User: The target is a minor tail protein.

Target sequence: MADIVFPGVTAGGPIGQDYLPANYDLVLYKGDFFSMTITLKDAAQAPIDLTGYTAQCSIRPTVGSTEAYNATLTITPALGTVDVLFPSSVTATLTAGDYVWDFQLTQADGNVRTYFTGDVKVYGEVTTP

Starting binder: SEKYYYISGNYLVEVEDDGKNKTITIYPNFLENIKKVPKDLKERIYKYFKKHKIKYKGKYIKL

Computed backbone of the complex, before any changes:
Amino acid sequence: MADIVFPGVTAGGPIGQDYLPANYDLVLYKGDFFSMTITLKDAAQAPIDLTGYTAQCSIRPTVGSTEAYNATLTITPALGTVDVLFPSSVTATLTAGDYVWDFQLTQADGNVRTYFTGDVKVYGEVTTP
Amino acid sequence: SEKYYYISGNYLVEVEDDGKNKTITIYPNFLENIKKVPKDLKERIYKYFKKHKIKYKGKYIKL
């Protein structure tokens, strides 16, 4: 197996841009809950211990909007996992359309890292409560 | 269920969705720590990328 050669991580290489959040796009249905599990692992496939971390995950109409729809987050630190839930009570308040989202962790020292960003497509419901 | 992989920024992303559970694994220091990656994992990722013609910065990845 040939060795991997990747640009961008050397003295004098491209500055920093390869460390932007990973892209992942979501699809939601208004009124339905949405859930996923985000797992963080090191290169050796060991879970990254999230003791002392908090998590934040929001959907917004555009970057910087004050209008926000927040997930319920459950961290299991020893497994390196964050369970992300947008409850049906939250998704019922969305209007069908295009949104953006991100997912970030805040370390115990207060430093924030955004790990995912992407587009959200929200489909409208046929049946209403 | 099959796992699929991609690289976004400097992160490896692994997605597994079996219709009931969606698990997204992010490896935030994958490229910086490539020497620590187990050989079997490197081979699986390489084979997946080659099979699906996935490129990094416009070029096929050699592991």

Advisor: All structures and outcomes here are computed; none is measured.

User: Binder Ile24, in strand 3, rests against target Tyr24 and Phe116; helix residue Leu41 touches target Gln45. Is Ile24→Tyr with Leu41→Val a predicted upgrade or downgrade?

Advisor: A large downgrade. No reliable bound structure emerges. Tyrosine may be too bulky between the target's rings, though either mutation could be responsible.

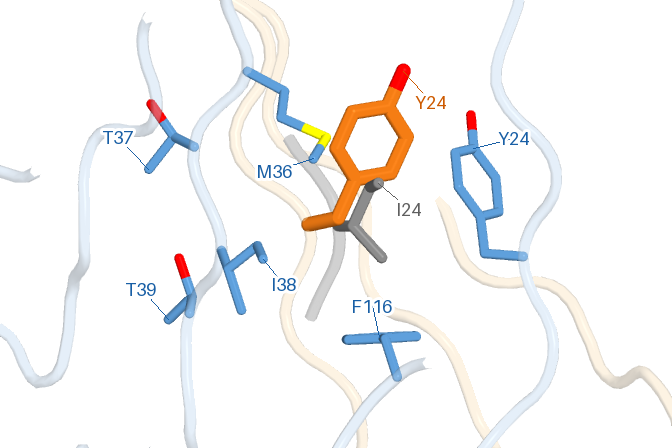
Ile24→Tyr near target Tyr24 and Phe116, with the old side chain gray, the new orange and the target blue. Each close-up shows one of several predicted models, with close polar atoms joined by dashes; some don't hold up in repeat predictions, and the text doesn't count them.

User: Binder Val15 grazes target Tyr24, and Pro38 touches target Ala44. Are Val15→Leu, Ile24→His and Pro38→Met together bad news?

Advisor: Yes, predicted binding falls sharply, with no dependable placement. A polar ring may suit position 24's greasy surroundings poorly.

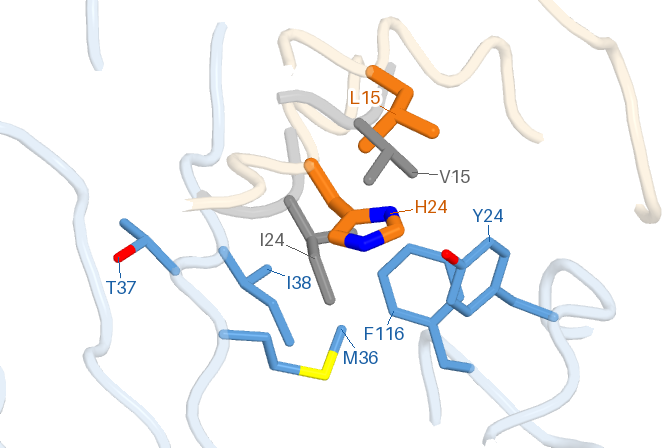
Ile24→His and Val15→Leu near target Tyr24 and Phe116.

User: In binder strand 3, Thr25 touches target Thr39 and Lys41, and Ile26 nestles against target Leu40, Tyr115 and Phe116. Can I order Thr25→Asn, Ile26→Tyr and Leu41→His without losing binding?

Advisor: No, expect a large drop. The docking becomes uncertain, perhaps because tyrosine crowds that hydrophobic cluster.

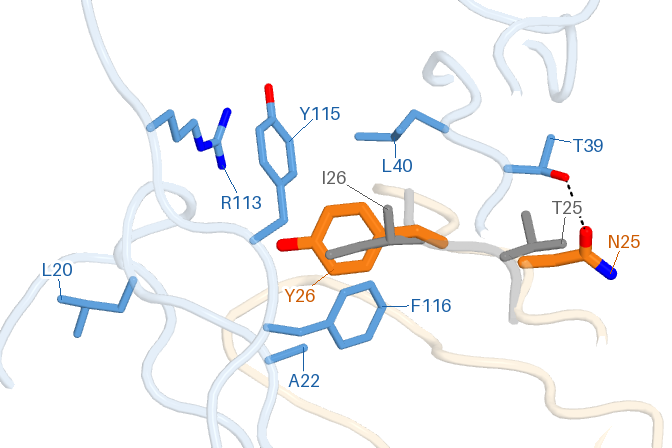
Ile26→Tyr and Thr25→Asn near target Thr39, Leu40 and Tyr115.

User: Binder Ser8 hydrogen-bonds to target Asn23's backbone, Lys36 skims target Ala43 and Ala44, and Ile61 lies against target Ile4 and Phe6. Real talk, do Ser8→Pro, Lys36→Glu and Ile61→Thr hurt?

Advisor: Yes, modelled binding suffers. Proline cannot donate a hydrogen bond, and the smaller, polar Thr61 loses its hydrophobic contacts. Both probably contribute.

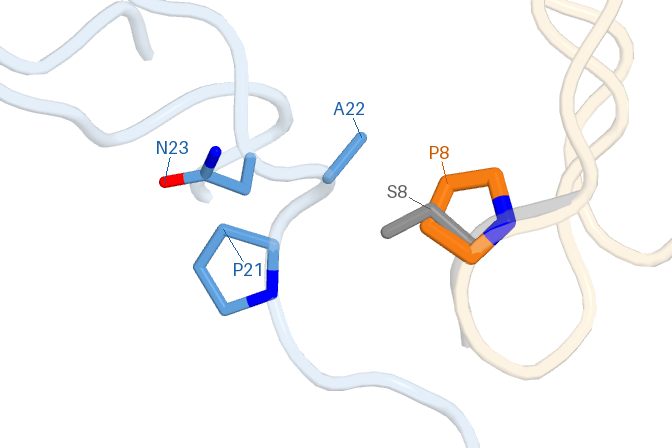
Ser8→Pro beside target Ala22 and Asn23.

User: Binder Tyr6 also hydrogen-bonds to target Asn23, while Tyr56 leans on target Phe6 and Pro7. Are Tyr6→Phe, Ile24→Val and Tyr56→Trp an upgrade or a downgrade?

Advisor: Neither; a predicted sideways move, so the start remains the running best. Binder Phe6 trades its hydrogen bond for contact with target Tyr24. Val24 and Trp56 keep their partners, suggesting that similar chemistry is tolerated.

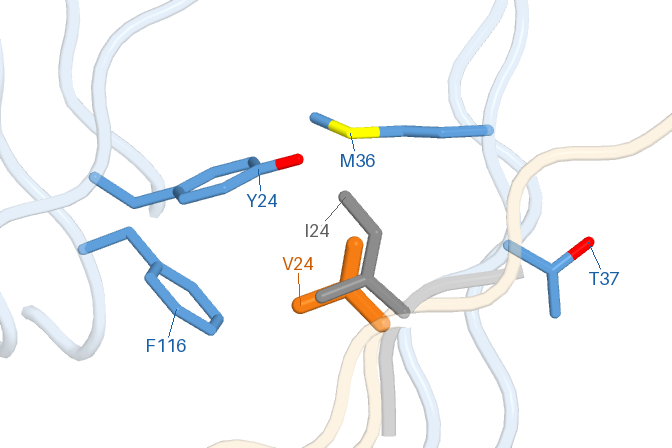
Ile24→Val near target Tyr24 and Phe116.

User: Binder Val13, in strand 2, touches target Phe116; Lys62 brushes target Asp3 through Val5. Are Val13→Ser and Lys62→Leu bad news?

Advisor: Yes, predicted binding weakens. Leu62 makes no lasting contact, and the binder's hydrogen bonds to target Asn23 and Tyr19 disappear. Ser13 still reaches target Phe116, but probably offers it a poorer, more polar surface.

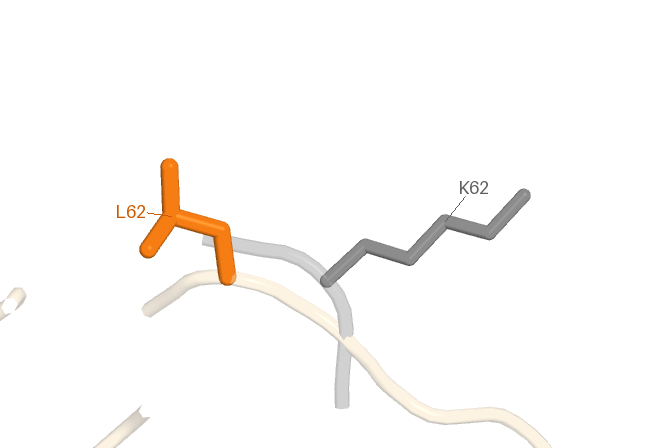
Lys62→Leu, with no target residue close enough to draw.

User: Can I safely order Pro38→Val and Ile61→Trp, changing the loop residues against target Ala44 and against target Ile4 and Phe6?

Advisor: No, binding likely drops. The binder shifts, neither new residue holds a contact, and binder Leu31 leaves target Phe6. Hydrophobicity alone seems insufficient here.

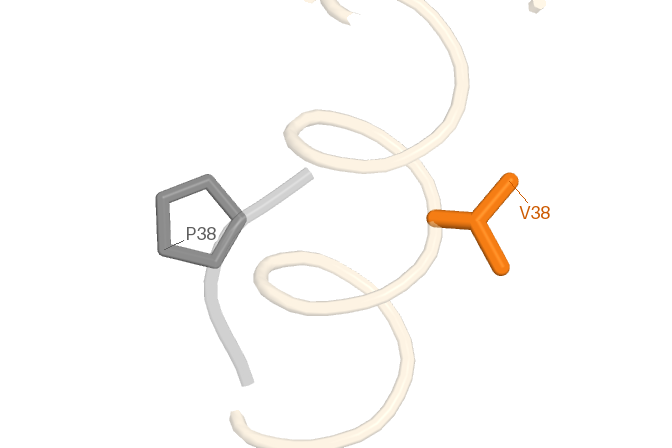
Pro38→Val, with no target residue close enough to draw.

User: Real talk, do Val15→Phe, Thr25→Val and Leu41→Asn hurt? The originals meet target Tyr24, Thr39 and Lys41, and Gln45, respectively.

Advisor: Yes, predicted binding suffers. The complex is too uncertain for its contacts to explain why.

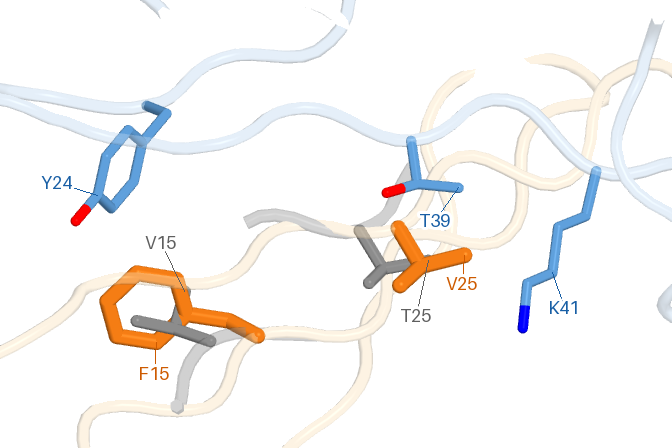
Thr25→Val and Val15→Phe near target Tyr24, Thr39 and Lys41.

User: Back to the serine beside target Asn23 and the isoleucine against target Tyr24 and Phe116: are Ser8→Asp and Ile24→Leu an upgrade or a downgrade?

Advisor: A predicted upgrade, and the new running best. Asp8 retains the hydrogen bond. Leu24 keeps its backbone pairing with target Thr37 and Thr39 and additionally reaches target Met36 and Ile38. Leucine may fill this hollow better, though the mutations share the credit.

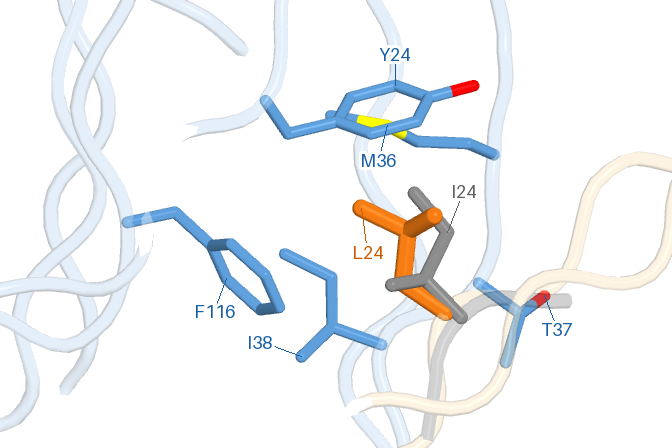
Ile24→Leu among target Tyr24, Met36, Ile38 and Phe116.

User: In that design's loops, Ile34 touches target Phe6, and Tyr56 touches target Pro7 and Gly8. Are Ile34→Met and Tyr56→Phe bad news?

Advisor: Yes, computed binding declines. The binder moves and both positions disengage, suggesting these loops help seat the target's N-terminal stretch.

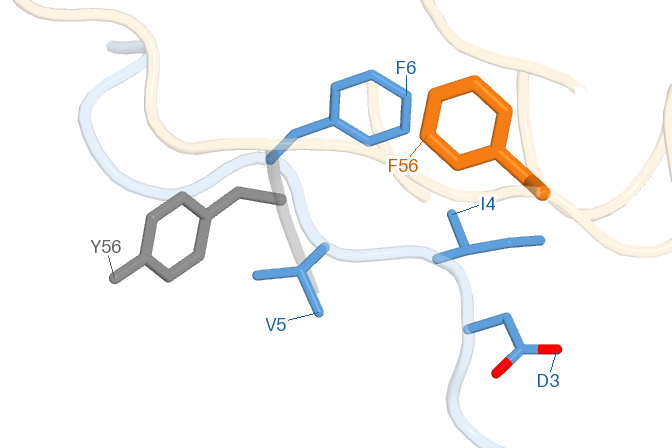
Tyr56→Phe near target Asp3 through Phe6.

User: Binder Asn10 hydrogen-bonds to target Asp18, Ile26 occupies the target's Leu40 cluster, and Lys35 has no regular partner. Can I order Asn10→Thr, Ile26→Trp and Lys35→Arg without worry?

Advisor: No, predicted binding plunges, leaving no credible arrangement. As with tyrosine, a large ring may not fit at 26, though neither substitution appears alone.

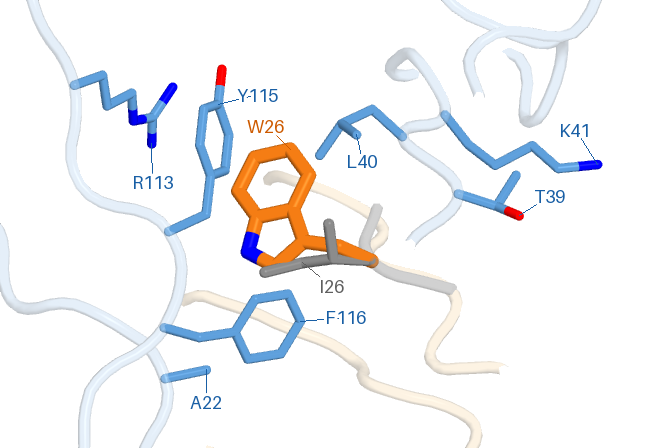
Ile26→Trp near target Leu40, Tyr115 and Phe116.

User: Binder Gly9 grazes target Asp18, Ile34 touches target Phe6, and Lys39 touches target Met1. Real talk, do Gly9→Ala, Ile34→Leu and Lys39→Phe hurt?

Advisor: Yes, modelled binding suffers. Ala9 gains target Leu20, but Leu34 and Phe39 lose their partners. Since methionine also disengages, isoleucine's shape may matter at 34.

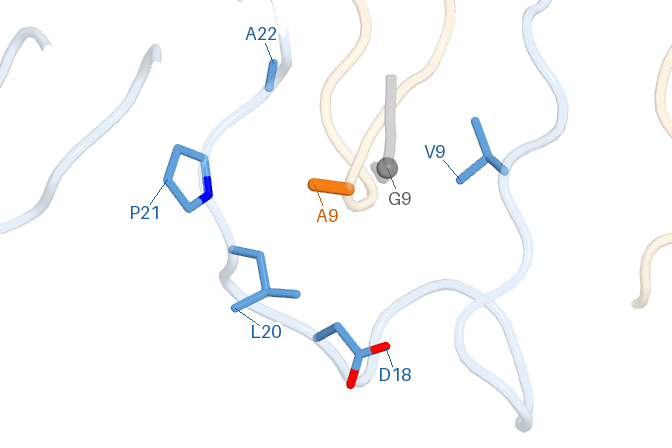
Gly9→Ala near target Asp18 and Leu20.

User: Binder Val15 now rests on target Tyr24, Pro28 on target Ile48 and Tyr115, and Tyr56 on target Pro7 and Gly8. Are Val15→Asp, Pro28→Lys and Tyr56→His an upgrade or a downgrade?

Advisor: A predicted downgrade. Asp15 hydrogen-bonds to target Tyr24, and Lys28 to target Tyr115 and the backbone of target Lys41 and Ala43, while His56 keeps only target Pro7. The contacts don't readily explain the decline; shedding water from the new charges might be costly.

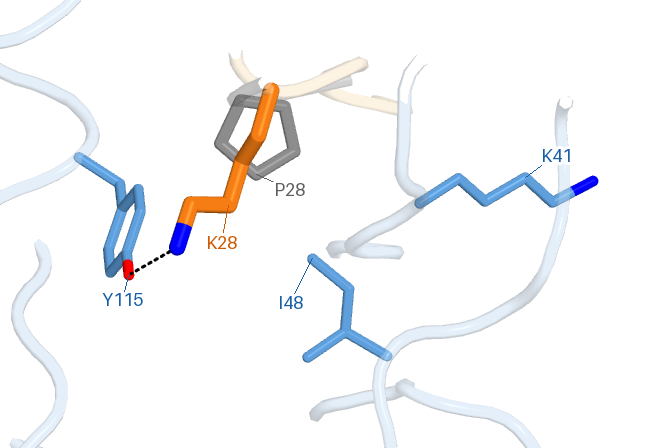
Pro28→Lys near target Lys41, Ile48 and Tyr115.

User: Are Asn21→Lys, Pro28→Asp and Asn29→Gly bad news? Besides that proline, they replace Asn21, which has no stable partner, and Asn29, which skims target Ala43.

Advisor: No, good news: predicted binding improves, giving a new running best. Asp28 gives up proline's packing but pairs with the backbone of target Lys41 and Ala43 and forms a salt bridge with target Arg113. Lysine makes the same backbone bonds, so the negative charge plausibly helps. Lys21 and Gly29 touch only lightly, but may contribute.

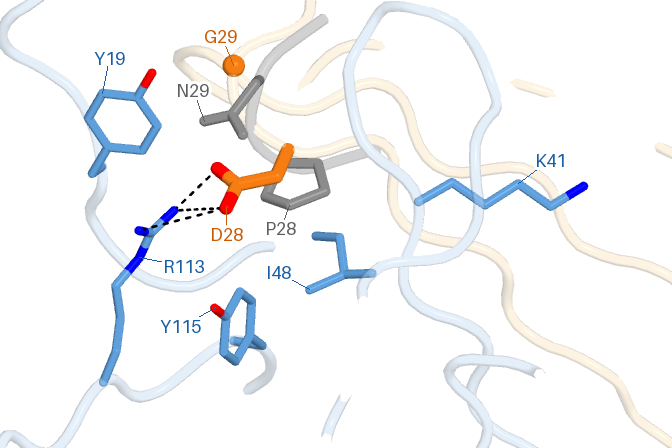
Pro28→Asp and Asn29→Gly near target Tyr19, Lys41 and Arg113.

User: Binder Val13 touches target Phe116, Lys22 hydrogen-bonds to target Tyr24 and lies along target Phe34 and Met36, and Tyr60 has no consistent contact. Can I order Val13→Ile, Lys22→Ile and Tyr60→Glu without losing binding?

Advisor: Yes, binding is expected to improve, and this becomes the running best. Ile13 adds target Ala22, and Glu60 brushes target Pro7. Ile22 loses target Tyr24 but keeps target Phe34 and Met36, although binder Leu24 leaves the latter. Strand-favoring, nonpolar isoleucines probably suit this oily surface.

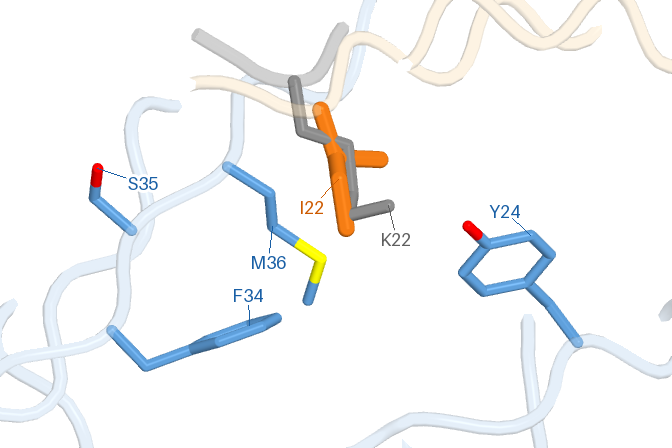
Lys22→Ile near target Tyr24, Phe34 and Met36.

User: Binder Glu32 hydrogen-bonds to target Tyr19, Asn33 grazes target Ala43, and Leu63 touches target Ile4. Real talk, do Glu32→Arg, Asn33→Ala and Leu63→Glu hurt?

Advisor: Yes, predicted binding suffers badly, and no trustworthy complex forms. Arginine cannot accept glutamate's hydrogen bond, and Glu63 would offer charge to a nonpolar partner; either might matter.

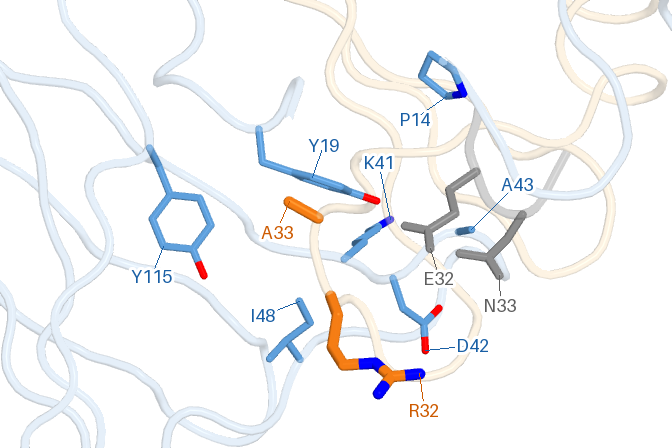
Glu32→Arg and Asn33→Ala near target Tyr19 and Ala43.

User: Which design is best overall?

Advisor: The one carrying Ser8→Asp, Val13→Ile, Asn21→Lys, Lys22→Ile, Ile24→Leu, Pro28→Asp, Asn29→Gly and Tyr60→Glu. It is predicted to bind far better than the start, with a confidently modelled interface.

Final binder: SEKYYYIDGNYLIEVEDDGKKITLTIYDGFLENIKKVPKDLKERIYKYFKKHKIKYKGKEIKL

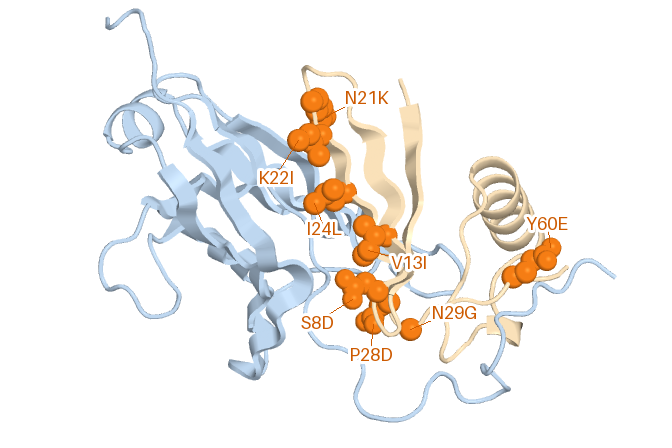
The final complex, with the target pale blue, the binder pale orange and mutated side chains as orange spheres.

User: What does this target want from a binder?

Advisor: The predictions favor a strand, binder residues 22 to 28, pairing backbone to backbone with target Thr37 through Ala43. Aliphatic side chains at binder 13, 22, 24 and 26 cover the hydrophobic surface around target Phe34, Ile38, Leu40 and Phe116. At the edges, they favor aspartate at 28 facing target Arg113, and hydrogen bonds from binder Asp8 to target Asn23 and binder Glu32 to target Tyr19. Binder Ile34, Tyr56, Ile61 and Leu63 hold the stretch around target Ile4 and Phe6.

Every step mutates several residues, so the cautions are inferences: avoid rings at binder 24 and 26, proline at 8, polar residues at 13 and 63, and replacing Val15, Ile34, Leu41 or Ile61.